# Designing a minibinder for a methyltransferase DNA-binding domain protein

The target is a methylated-DNA-[protein]-cysteine S-methyltransferase DNA binding domain-containing protein from Beutenbergiaceae.

Target sequence: MSNPRPRGPAVAEAVAAFIECTLDLAAEIPPGRVSTYGRIALEARVRCGRGSARGVGRVMATRGDEIPWWRVVTASGAPAERVGDRALALLREEGTPLVGGRVDLTAALHTFDLGTVVPDDGAADDTADDDIDERERTHA

Starting binder sequence: SLSEEEEEKKLFDKFEDKLFDRMEKAYDEALKKIEEAGGEEEVRKIKKELKESYKEIFEETAKEFAQ

All structures and outcomes here are computed by a structural model, so they are plausible predictions that no measurement has confirmed.

## The edges of the interface

What happens when the binder takes tyrosine in place of Phe12, on helix 1, and arginine in place of Lys51, on helix 2?

Predicted affinity increases, and this design becomes the baseline. Tyr12 lies against the target's Ala14, Val15 and Arg50, as phenylalanine did. Arg51 keeps the positive charge near the target's Glu66, though it only grazes a residue that lysine rested against. The binder's Ala66 also settles onto target Pro9. Tyrosine may suit a site that is partly nonpolar and partly charged, but neither mutation can be credited alone.

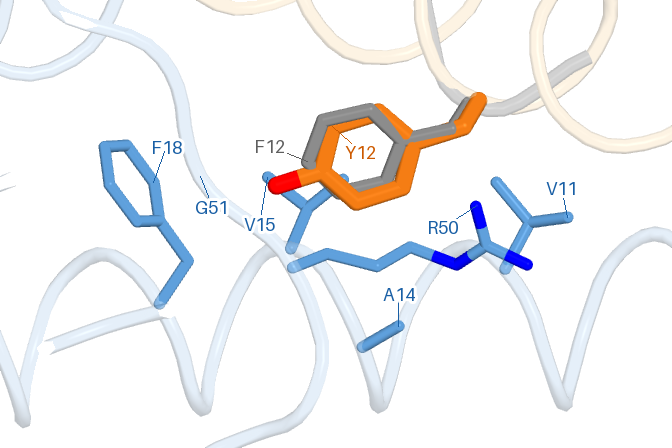
Tyrosine in place of Phe12 near target Ala14, Val15 and Arg50, with the old side chain gray, the new one orange and target residues blue. Throughout, dashed lines are the polar contacts of just the one model drawn; a bond that most other predictions lack is treated as absent in the text.

How does the binder fare in a trial of tryptophan in place of Phe65, at the end of helix 2?

It is a poorer predicted binder, so Phe65 stays. Phenylalanine only brushes the target's Gly8, while tryptophan presses against it, and the binder's Ala66 loses its contact with target Pro9. The larger ring may disturb how this end of the binder sits.

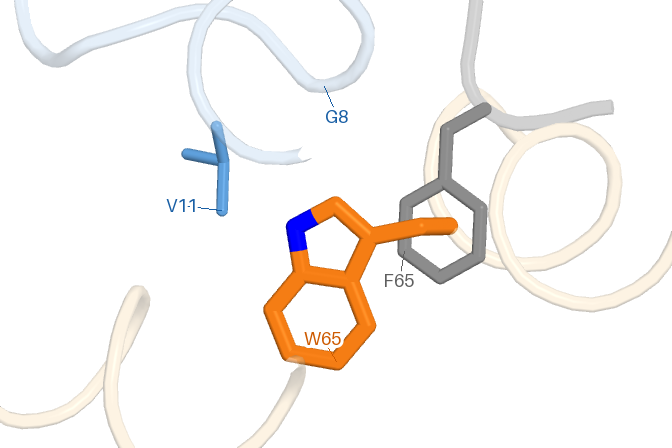
Tryptophan in place of Phe65, beside target Gly8 and Val11.

What is the effect of valine in place of Arg51 on helix 2?

This mutation is predicted to diminish binding greatly. Arginine lightly touches the target's Glu66, whereas valine makes no lasting contact, and the binder shifts position. A long, positive side chain probably matters near the target's acidic Asp65 and Glu66, since charges attract even without close packing.

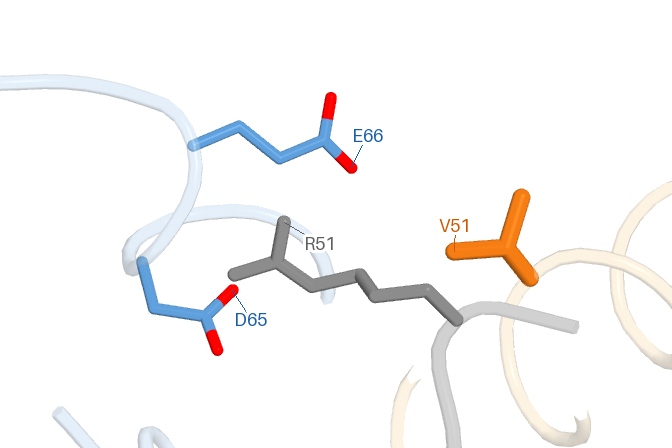
Valine in place of Arg51, with target Asp65 and Glu66.

## Around the target's Thr62

What follows from aspartate in place of Glu24, in the binder's first helix?

Predicted affinity decreases sharply. Both residues form a salt bridge with the target's Arg58, so the contacts do not explain the loss. Aspartate is one carbon shorter and less favorable in a helix, either of which might contribute.

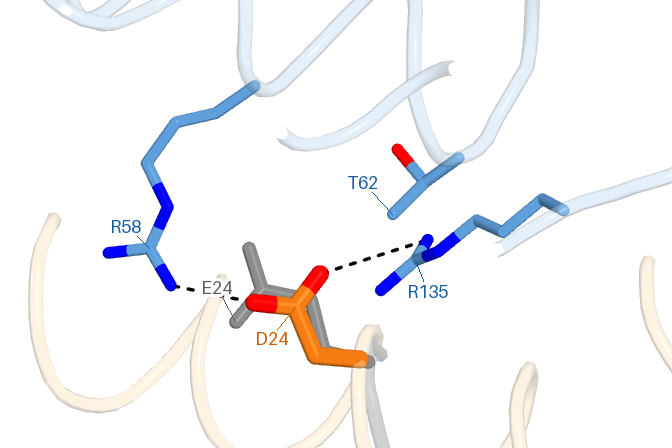
Aspartate in place of Glu24, with target Arg58, Thr62 and Arg135.

How does serine in place of Tyr54, on helix 2, affect the design?

The change is computed to be highly unfavorable. Tyr54 hydrogen-bonds to the backbone of the target's Thr62 and rests against Thr62 and Arg63. With serine, the model cannot place the binder reliably. Serine also has a hydroxyl, but it probably cannot reach the same backbone, and it offers no ring for packing.

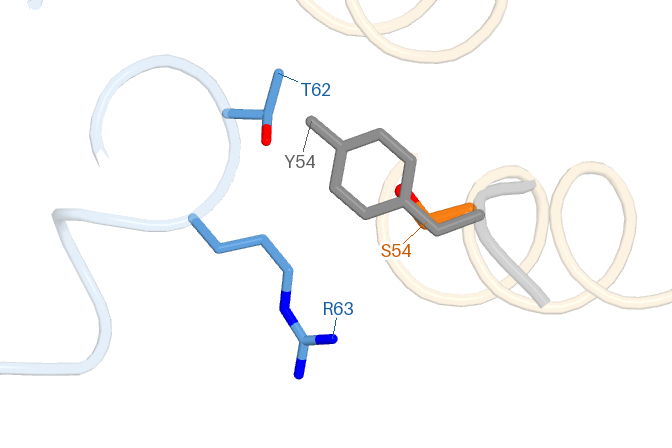
Serine in place of Tyr54, overlaid on the earlier pose beside target Thr62 and Arg63.

What comes of pairing glutamate in place of Tyr27 with methionine in place of Phe65?

The result is a much poorer predicted binder. Glu27 skims the target's Ala61 and Thr62, as tyrosine did, and now His139 too. Met65 stays in faint contact with target Gly8. Elsewhere, binder Glu16 gains a salt bridge to target Arg50, and binder Leu31 meets target Arg137. These gains leave the decline unexplained, and either mutation could be responsible.

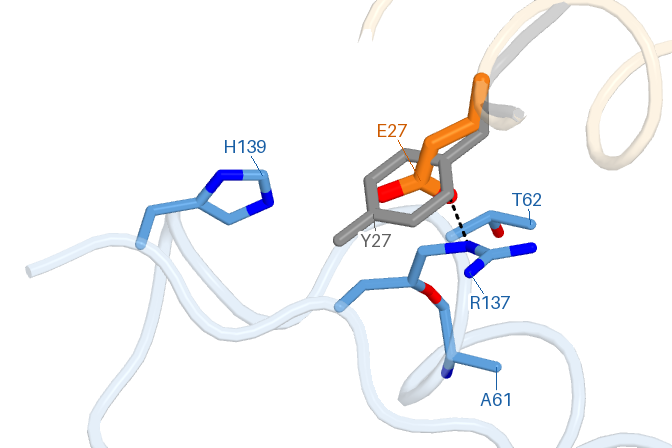
Glutamate in place of Tyr27 near target Ala61, Thr62 and His139, with the old binder overlaid on the new pose.

## The face of helix 1

How does a trial of methionine in place of Phe15, together with leucine in place of Arg51, turn out?

The pair is predicted to diminish binding severely, and no dependable pose emerges. In the baseline, Phe15 covers the target's Val11, Ala12 and Val15, a nonpolar patch that flexible methionine may fill less well than a flat ring. Leucine removes the positive charge near target Glu66, as valine did, so position 51 might account for the loss by itself.

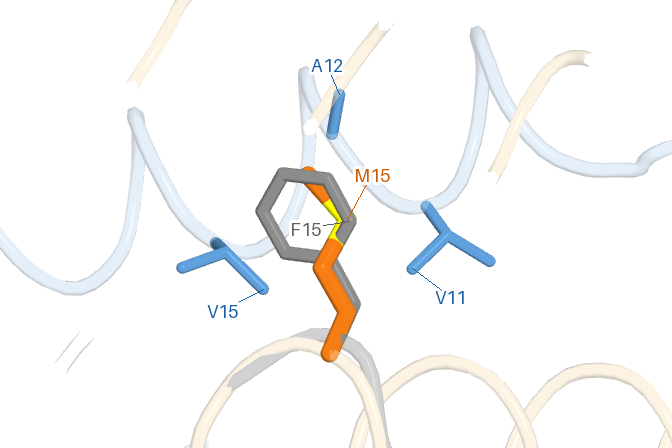
Methionine in place of Phe15, overlaid on the earlier pose beside target Val11, Ala12 and Val15.

What if the binder carries glutamate in place of Phe20 and lysine in place of Asp21?

Predicted affinity decreases steeply, and the binder's placement becomes uncertain. Phe20 normally nestles against the target's Ile19, Arg58 and Val59, while Asp21 forms a salt bridge with that same arginine. Glutamate would put a charge on a largely nonpolar surface, and lysine would set one positive charge against another. Both are plausible causes, and this trial does not separate them.

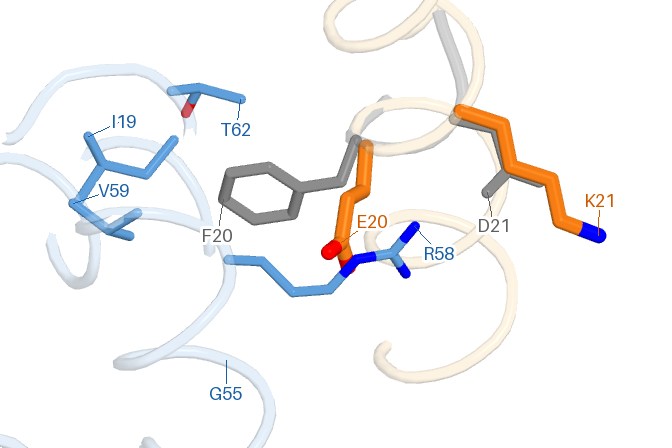
Glutamate in place of Phe20 and lysine in place of Asp21, overlaid on the earlier pose near target Ile19, Arg58 and Val59.

What does the model make of methionine in place of Phe15 combined with histidine in place of Phe20?

The combination is computed to be strongly unfavorable, with no trustworthy pose. It replaces the ring on the target's Val11, Ala12 and Val15 and the ring on its Ile19, Arg58 and Val59. Histidine is aromatic, but smaller and more polar than phenylalanine. These patches seem to prefer large hydrophobic rings, although neither position is ever changed alone.

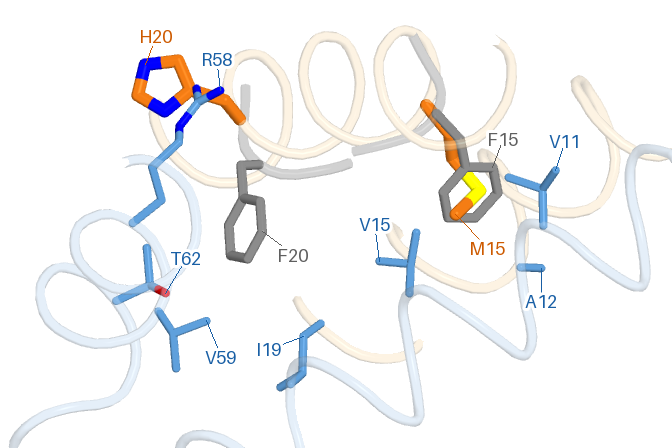
Methionine in place of Phe15 and histidine in place of Phe20, overlaid on the earlier pose near target Val11, Val15, Ile19 and Val59.

Where do tyrosine in place of Glu8 and glutamine in place of Met23 leave the binder?

It becomes a far poorer predicted binder, which the model cannot position with confidence. In the baseline, Glu8 only grazes the target's Pro6 and Arg50, while Met23 lies against its Thr62 and Arg63. Glutamine is close to methionine in size but polar, so it may spoil that packing. The contribution of tyrosine cannot be told apart.

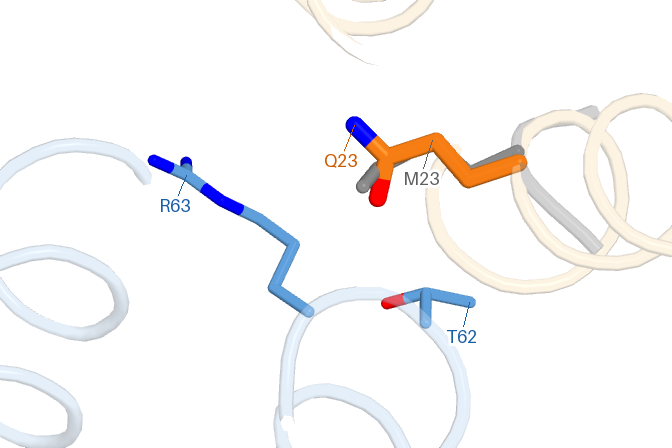
Glutamine in place of Met23, overlaid on the earlier pose beside target Thr62 and Arg63.

## The binder's tail and the Thr62 patch

What is the outcome with tyrosine in place of Ala66, in the binder's C-terminal loop?

Predicted affinity decreases by a wide margin, and no reliable pose is found. The small alanine sits against the target's Pro9. A bulky ring may not fit so close to the start of that target helix.

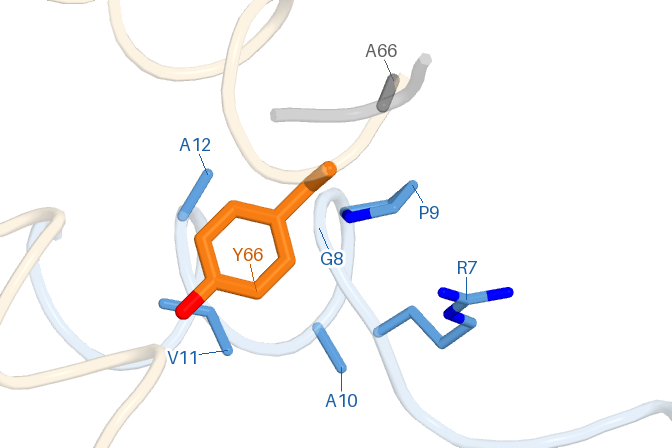
Tyrosine in place of Ala66, overlaid on the earlier pose near target Gly8, Pro9 and Ala10.

How does phenylalanine in place of Tyr54 compare with the baseline?

It is computed to be very unfavorable, and the binding pose is again in doubt. Phenylalanine retains the ring that lies on the target's Thr62 and Arg63, but lacks the hydroxyl that bonds to the Thr62 backbone. Taken with the serine trial, this suggests that the site needs both the hydroxyl and the ring that holds it in position.

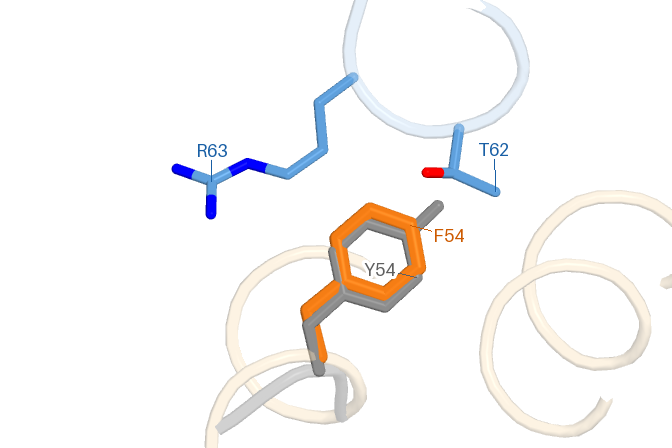
Phenylalanine in place of Tyr54, overlaid on the earlier pose beside target Thr62 and Arg63.

What does lysine in place of Tyr27, on helix 1, do on its own?

It is predicted to boost binding, and Lys27 joins Tyr12 and Arg51 in the new baseline. Where tyrosine only brushed the target's Ala61 and Thr62, lysine hydrogen-bonds to their backbone. Its positive amino group probably suits the carbonyl oxygens there, to which the glutamate tried earlier could not donate a hydrogen bond. Binder Ala66 loses its contact with target Pro9, so that contact appears dispensable.

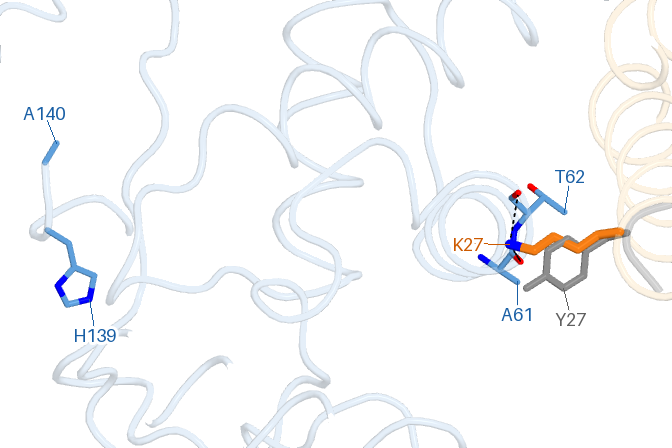
Lysine in place of Tyr27, with target Ala61, Thr62 and His139.

How does this baseline respond to aspartate in place of Glu24 and aspartate in place of Tyr54?

Predicted affinity decreases, and neither mutation is kept. Asp24 still pairs with the target's Arg58 but loses the packing on Thr62 that glutamate has in this baseline. Asp54 gives up the hydrogen bond and ring packing, and only skims target Arg63. Binder Lys27 gains contact with target Thr138, but binder Asp17 loses its salt bridges to target Arg54 and Arg58, and binder Met23 leaves target Arg63.

The decline is milder than in earlier trials at either position. Lys27 may cushion it, though the different baselines make that uncertain.

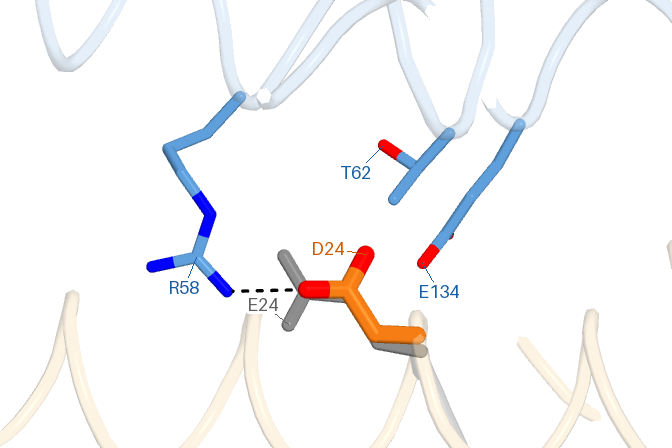
Aspartate in place of Glu24 near target Arg58 and Thr62, with the old binder overlaid on the new pose.

## The N-terminal end of helix 1

What is the effect of aspartate in place of Glu7 in the binder?

Predicted affinity is essentially unchanged, and the baseline keeps Glu7. Glutamate makes only glancing contact with the target's Arg7, and aspartate has no persistent contact at all. The same shortening that was costly at position 24 seems to matter little at this peripheral site.

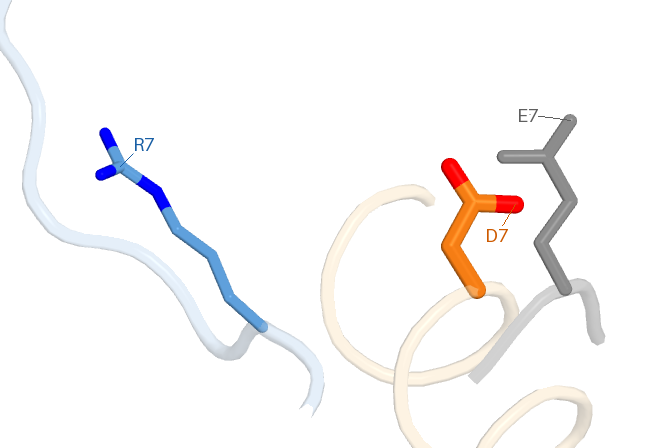
Aspartate in place of Glu7, beside target Arg7.

How does the binder do with phenylalanine in place of Glu8 and serine in place of Lys9?

It is a better predicted binder, and both mutations are carried forward. Glu8 only grazed the target's Arg7 in this baseline, whereas Phe8 lies across its Ala10, Val11, Ala14 and Arg50. Lys9 had no lasting target contact, but Ser9 hydrogen-bonds to target Arg50, which also gains a salt bridge from binder Glu5.

The ring plausibly extends the nonpolar interface, and removing lysine may ease repulsion near the arginine, but the credit cannot be divided. The result also hints that the earlier loss with Tyr8 came from the accompanying Gln23, though tyrosine's hydroxyl could matter too.

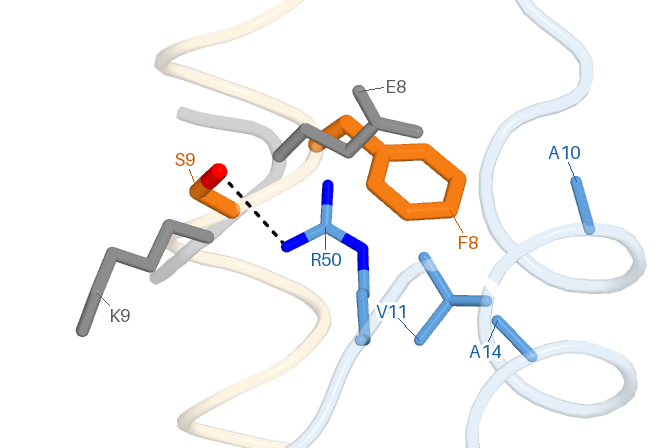
Phenylalanine in place of Glu8 and serine in place of Lys9, with target Ala10, Val11, Ala14 and Arg50.

## What the target wants from a binder

The best design overall carries Phe8, Ser9, Tyr12, Lys27 and Arg51. It is a far better predicted binder than the starting design, and its interface is modelled with confidence.

Best binder sequence: SLSEEEEFSKLYDKFEDKLFDRMEKAKDEALKKIEEAGGEEEVRKIKKELRESYKEIFEETAKEFAQ

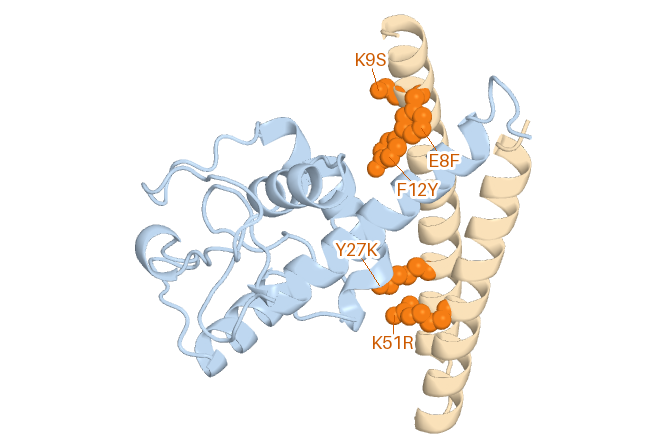
The final complex, with the target pale blue, the binder pale orange and the side chains that differ from the start as orange spheres.

The predictions favor aromatic residues along the target's nonpolar stretch from Ala10 to Ile19. The binder's Phe8, Tyr12, Phe15 and Phe20 cover it, along with Phe58, which is never varied. Evidence for the individual rings comes only from paired mutations.

Around the target's Thr62, the predictions favor tyrosine at binder position 54 and lysine at 27, both donating hydrogen bonds to the target backbone, with methionine at 23 for packing.

They also favor complementary charge. Binder Asp17, Asp21 and Glu24 meet target Arg58, with Asp17 also reaching target Arg54, while binder Glu5 and Ser9 engage target Arg50. Position 51 suits a long, basic residue, and in the best design Arg51 forms salt bridges with target Asp65 and Glu66.

The changes to avoid, by these predictions, are shortening the binder's Glu24, replacing Tyr54 even with phenylalanine, putting a hydrophobic residue at 51, and adding bulk at 65 or 66. Polar replacements for Phe20 or Met23 also look risky.